Researcher: An arginine juts from a loop beside a patch of aromatic rings and prolines on our target, the 5-oxoprolinase subunit PxpB from Bacillales.

The target is MDYLFHPLGDNAVIIELGEDINLETHQKVNMVTTLFDEQPFEWMIEYVPAFTTVTVFYDPLKISDFSSHTLPYDYVCGQLKPLLESLKIGEFSSERIVEIPVCYGGELGPDLEYVAEYNGLTPEEVIHIHSSGDYLVYMIGFAPGFPYIGGMSEKIATPRRESPRLKIPAGSVGIAGKQTGIYPIETPGGWQLIGRTPIKLFRPDDKSPSLLKAGDKIRFKPITIEEYKQWKEDVSDKNH

The starting minibinder is SRWRRWLRGLLQGLEAALALFSEDELPFTEDEFLAYIEAAARQFGPDDDPDEVDEEIARSRRRAEARWAEYDRRRR

Modeller: That is the target's Arg160. All structures and binding effects here are computed, and would need experiments to confirm them.

Researcher: Take Q12Y+A39W+Q43N. Binder Gln12 grazes target Tyr47, Ala39 rests on target Thr187, and Gln43 touches target Ile185 and hydrogen-bonds to Glu186's backbone. Does binding go down?

Modeller: Yes, sharply, in the prediction. No reliable pose emerges. Tryptophan may be too bulky beside target Thr187, though any of these edits could contribute.

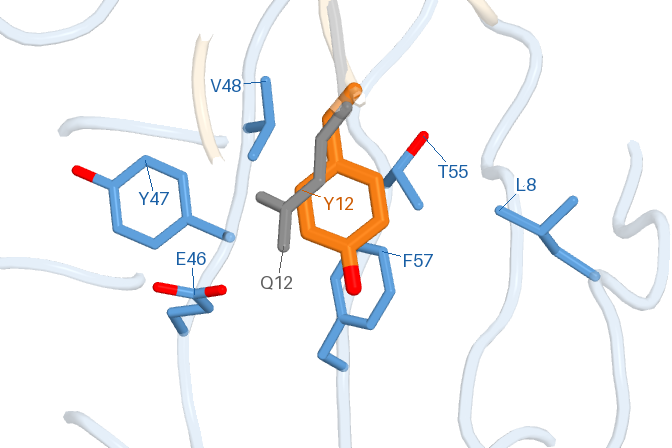
Q12Y overlaid on the baseline pose near target Glu46, Tyr47 and Phe57, with the old side chain gray, the new orange and target residues blue. In every panel, a dashed line is a polar contact in that particular model; the text counts only contacts that most of the models share.

Researcher: E15S+E32P: good idea or bad? Binder Glu15 has no lasting contact, while Glu32 salt-bridges target Arg160, touches Gly189 and hydrogen-bonds to Gly190's backbone.

Modeller: Bad; predicted binding drops steeply, with no dependable pose. Proline removes the charge and probably disrupts the binder's second helix.

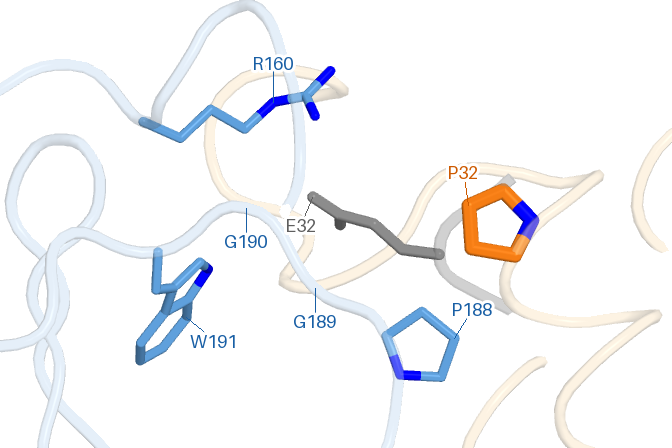
E32P near target Arg160, Gly189 and Gly190.

Researcher: E32K+F44L alters that glutamate and binder Phe44, which lies against target Pro144, Ile185, Phe202 and Pro204. Would dropping it mean missing a better binder?

Modeller: No, expected binding declines greatly, and the pose is uncertain. Lysine could repel target Arg160, while leucine offers the hydrophobic patch less surface.

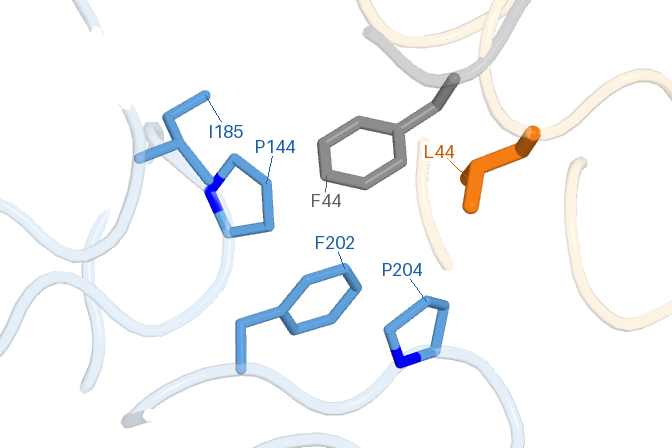
F44L among target Pro144, Ile185, Phe202 and Pro204.

Researcher: How does binding shift with R2H+E15P+Y36E? Binder Arg2 hydrogen-bonds to target Pro204's backbone. Binder Tyr36 does likewise with target Pro144, and touches Phe146, Pro184, Ile185 and Thr187.

Modeller: Far downward, as modelled. The binder moves: His2 loses contact, Pro15 meets target Phe51, and Glu36 reaches target Ala143 and Thr187. A carboxylate probably substitutes poorly for a ring in this largely nonpolar spot.

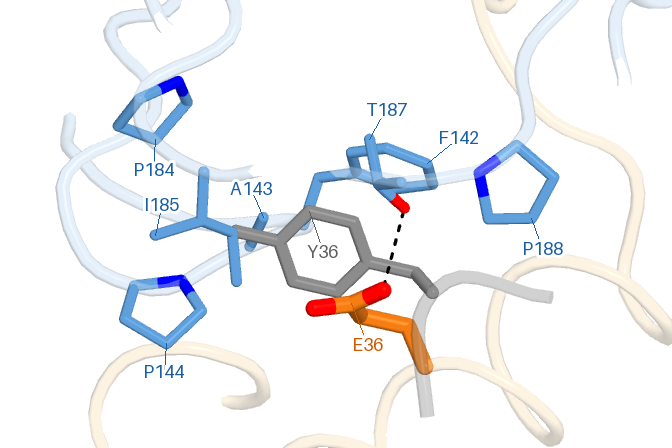
Y36E near target Ala143, Pro144 and Thr187.

Researcher: Binder Trp6, in the first helix, covers target Ala143, Pro144, Phe202 and Pro204. Gly9 makes no regular contact, and Ala35 touches target Pro188. Does W6M+G9L+A35S lower binding?

Modeller: Yes, predicted binding goes down. Met6 keeps only target Pro144, Ser35 retains Pro188, and Leu9 gains Phe142, apparently too little to replace the broad indole.

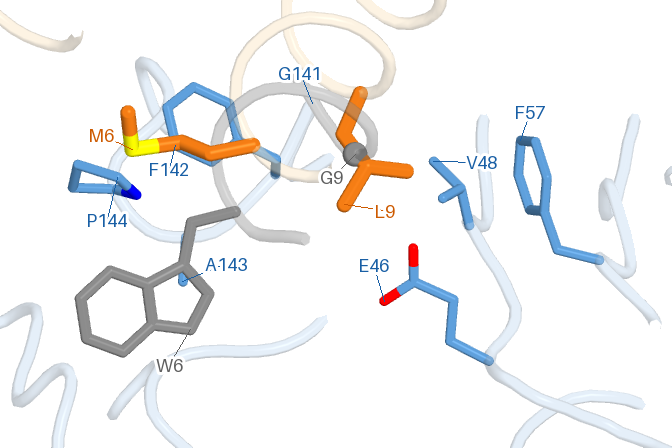
W6M+G9L near target Phe142, Ala143 and Pro144.

Researcher: Is L20F+F21K a good idea? Neither binder residue, where the first helix becomes a loop, holds a steady contact.

Modeller: A bad one; computed binding falls heavily, without a trustworthy pose. The contacts don't explain why.

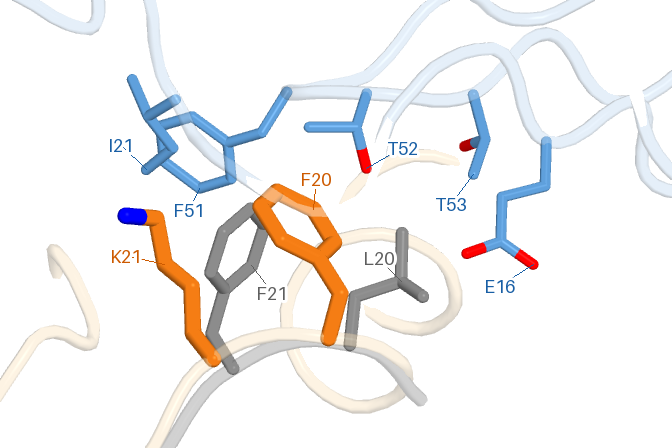
L20F+F21K overlaid on the baseline pose near target Ile21 and Phe51.

Researcher: L20K+E32Q+A39I changes that leucine and the binder's partners for target Arg160 and Thr187. Would I miss a better binder by skipping it?

Modeller: No, it is predicted to bind far worse, and finds no convincing pose. Glutamine resembles glutamate but cannot form a salt bridge, which may matter, as may isoleucine's bulk.

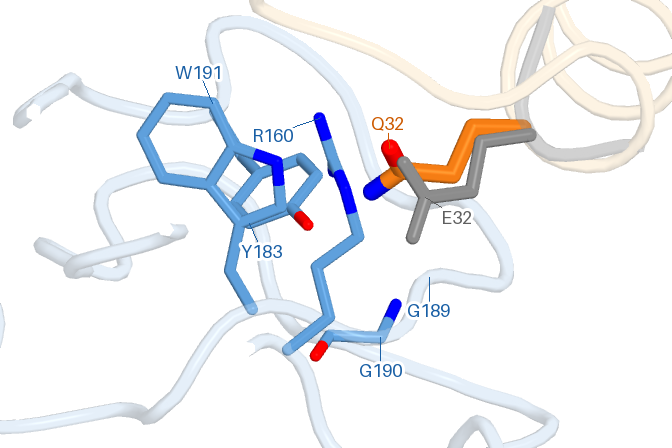
E32Q overlaid on the baseline pose near target Arg160 and Gly190.

Researcher: What shift comes with R5Q+Q43E+F44Y? Binder Arg5 brushes target Phe142, and the other two flank target Ile185.

Modeller: A downward one, in the model. Gln5 is out of contact, Glu43 loses the backbone hydrogen bond, and Tyr44 keeps only target Ile185 and Phe202. The added hydroxyl may suit that oily patch poorly.

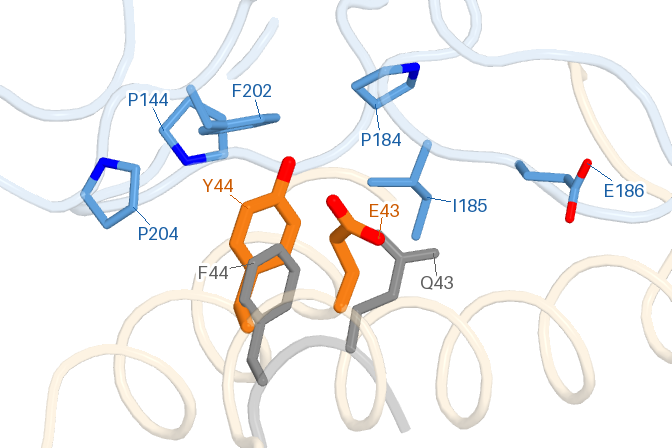
F44Y+Q43E near target Ile185, Glu186 and Phe202.

Researcher: W6Y+F21Y+P27F includes the indole, the loop phenylalanine and binder Pro27. That proline touches target Tyr148 and Trp191, and its backbone hydrogen-bonds to Arg160 and Trp191. Does binding fall?

Modeller: Yes, a long way by prediction, leaving no credible pose. Phenylalanine might crowd the loop's site, or tyrosine might underfill Trp6's place.

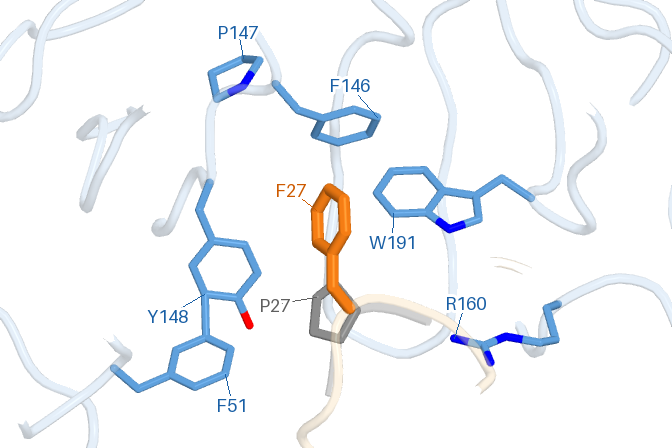
P27F near target Tyr148, Arg160 and Trp191.

Researcher: E32I+A39Q+F44L replaces binder residues facing target Arg160, Thr187 and Phe202. Good or bad?

Modeller: Bad; expected affinity plunges and no firm pose appears. Losing both a salt bridge and an aromatic contact plausibly loosens the second helix.

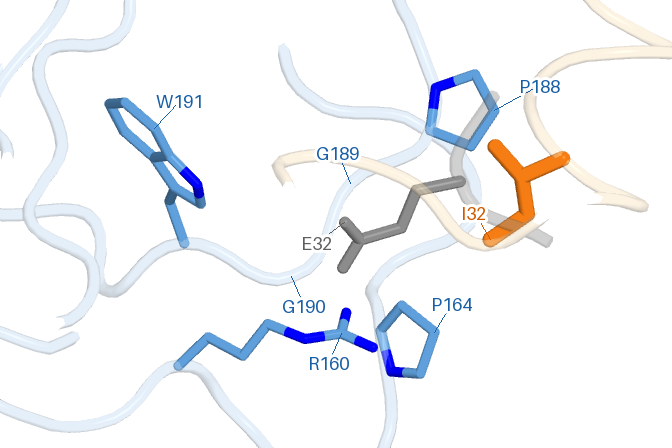
E32I near target Arg160, Gly189 and Gly190.

Researcher: L10V+Q12R+E32S alters the salt-bridging glutamate, plus binder residues skimming target Gly145 and Tyr47. Would discarding it cost us a better binder?

Modeller: No, modelled binding declines severely and the pose moves. Arg12 finds no partner, while Val10 and Ser32 merely graze target Pro144 and Pro188. Every candidate lacking Glu32 fares badly, suggesting its charge matters, though other edits always accompany the loss.

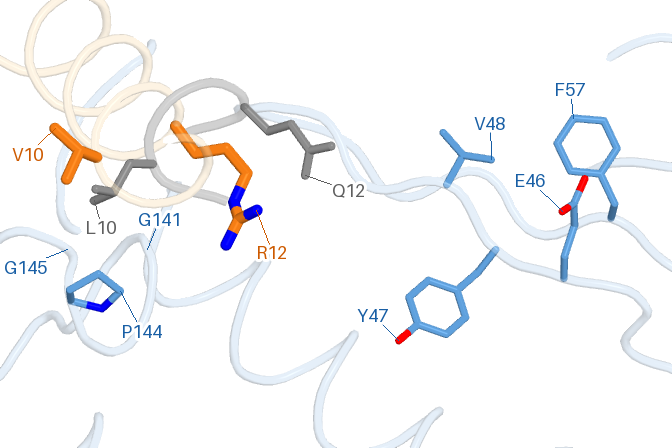
Q12R+L10V near target Tyr47, Pro144 and Gly145.

Researcher: Does Y36W+Q43W shift binding? Both original binder residues touch target Ile185 and hydrogen-bond to the target's backbone.

Modeller: The prediction shifts downward. Trp36 contacts target Phe146 and Thr187, and Trp43 contacts Ile185, Phe202 and Pro204, but both hydrogen bonds vanish. Extra bulk seems a poor exchange for them.

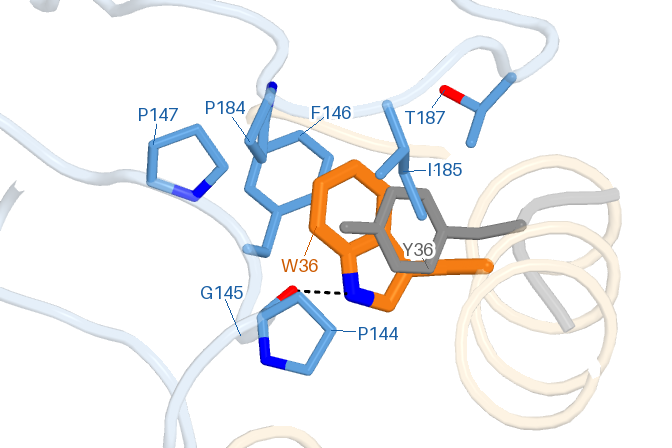
Y36W near target Pro144, Phe146 and Thr187.

Researcher: P27L+A39S changes the binder's proline against target Tyr148 and Trp191, and its alanine against Thr187. Does binding go down?

Modeller: No, predicted binding goes up, making this the baseline. Leu27 preserves the backbone hydrogen bonds and packing while adding target Phe146 and Gln179. Ser39 hydrogen-bonds to target Thr187. A flexible hydrophobe and a small hydroxyl both seem to fit, so either could be responsible.

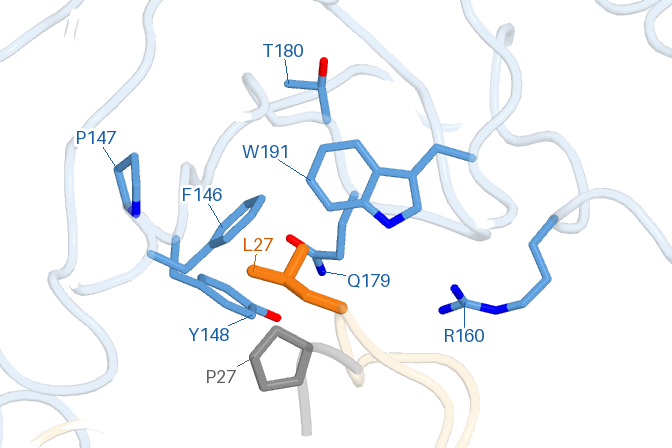
P27L among target Phe146, Tyr148, Gln179 and Trp191.

Researcher: Is F28E+Y36R+S39L a good idea? Binder Phe28 and Tyr36 both touch target Phe146, and Ser39 has its new hydrogen bond.

Modeller: No, computed affinity drops drastically, with no settled pose. Two charges arrive beside a nonpolar surface and the hydroxyl disappears, all plausible costs.

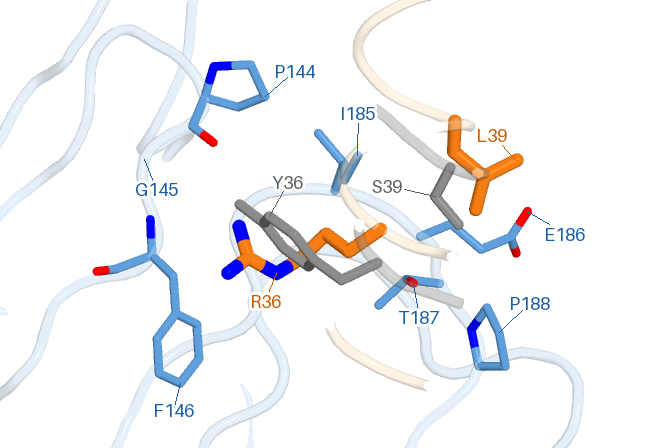
Y36R+S39L near target Pro144, Phe146 and Thr187.

Researcher: In L26F+S39D+Q43L, the original binder residues hydrogen-bond to target Arg160, Thr187 and Glu186, Leu26 through its backbone. Would omitting it forfeit a better binder?

Modeller: No, it is expected to bind much worse. Asp39 still bonds to target Thr187, but Phe26 only brushes Arg160 and Leu43 retains just Ile185. The lost hydrogen bonds may contribute.

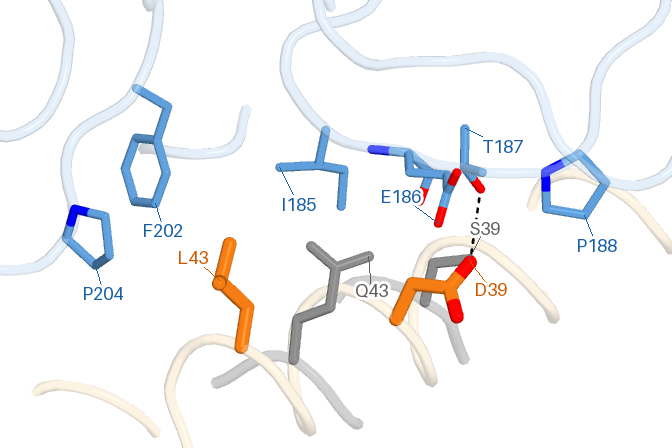
S39D+Q43L near target Ile185, Glu186 and Thr187.

Researcher: Which way does L20I+F28M+A66E move binding? In this baseline binder Leu20 touches target Ile21, Asn22 and Leu23, and Phe28 touches Phe146. Ala66, in the third helix, contacts no target residue steadily.

Modeller: Upward, as predicted, so it becomes the baseline. Met28 keeps target Phe146, while Ile20 and Glu66 lack steady contacts. Binder Arg2 gains a hydrogen bond to target Asp206, and binder Glu25 one to Gln179, though some Arg160 contacts lapse. A subtle resettling may explain the gain.

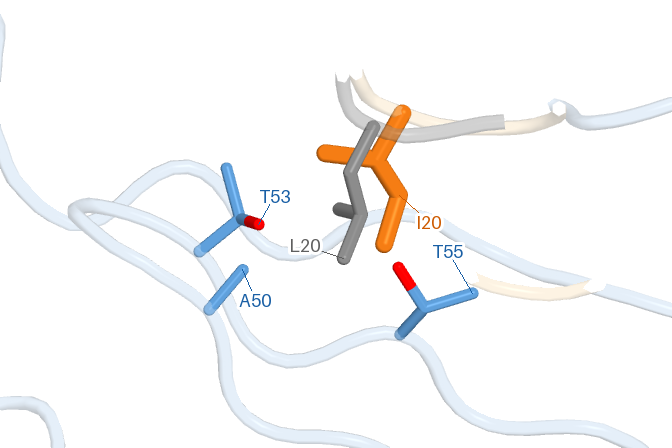
L20I near target Ala50, Thr53 and Thr55, with the old binder overlaid on the new pose.

Researcher: Does R5Q+A40V+R63E reduce binding? Binder Ala40 just reaches target Pro144 and Ile185; Arg5 and Arg63 currently have no steady partners.

Modeller: No, modelled binding rises, and all three edits join the baseline. Val40 sits against target Pro144, perhaps filling a gap, and binder Leu26 regains its bond to target Arg160. Gln5 grazes target Phe57 and Phe142, and Glu63 stays clear. R5Q also appears in a losing candidate, so its contribution is unclear.

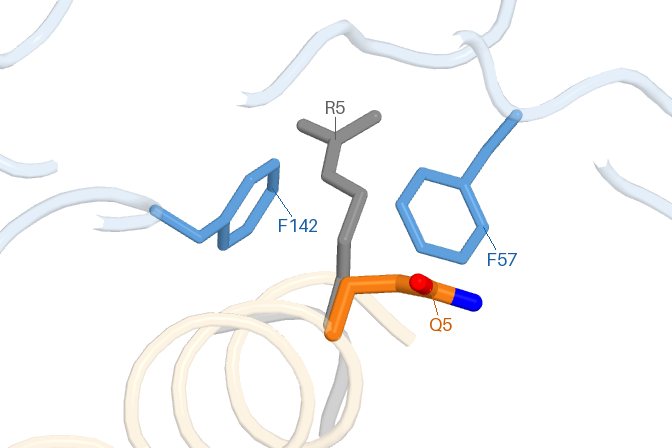
R5Q near target Phe57 and Phe142, with the old binder overlaid on the new pose.

Researcher: D24E+A35G: good or bad? Binder Asp24 has no stable contact, and Ala35 rests on target Pro188.

Modeller: Neither; predicted binding holds about steady, so the baseline stays. Glu24 remains free and Gly35 only skims target Thr187 and Pro188, suggesting the methyl contributes little.

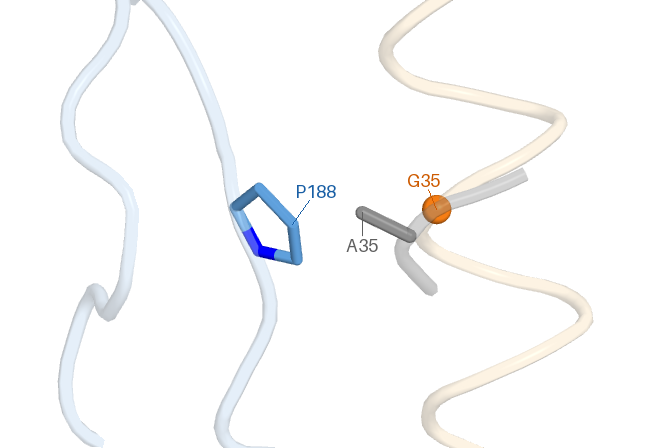
A35G beside target Pro188.

Researcher: Which design is best overall?

Modeller: The one carrying R5Q+L20I+P27L+F28M+A39S+A40V+R63E+A66E, predicted to bind far better than the start, with a confidently modelled interface.

Its sequence is SRWRQWLRGLLQGLEAALAIFSEDELLMTEDEFLAYIESVARQFGPDDDPDEVDEEIARSRREAEERWAEYDRRRR

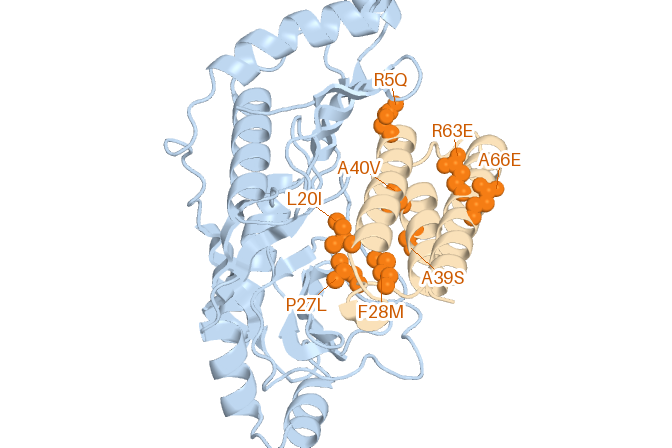
The final complex, with the target pale blue, the binder pale orange and side chains differing from the start as orange spheres.

Researcher: What does this target want from a binder?

Modeller: The predictions favor an acidic Glu32 facing target Arg160, and a binder loop whose backbone bonds to target Arg160, Gln179 and Trp191. In that loop, they favor hydrophobic Leu27 and Met28 against target Phe146. Binder Trp6 and Phe44 supply broad rings for the patch around target Phe202 and Pro204, with Val40 against Pro144. Binder Arg2, Tyr36 and Gln43 hydrogen-bond to the target's backbone, and a small Ser39 pairs with target Thr187.

They disfavor removing the binder's charge at 32, placing charges at 36, using anything larger than serine at 39, shrinking the side chains at 6 and 44, or trading hydrogen bonds for bulk. Because edits always come in groups, each single-position preference remains an inference.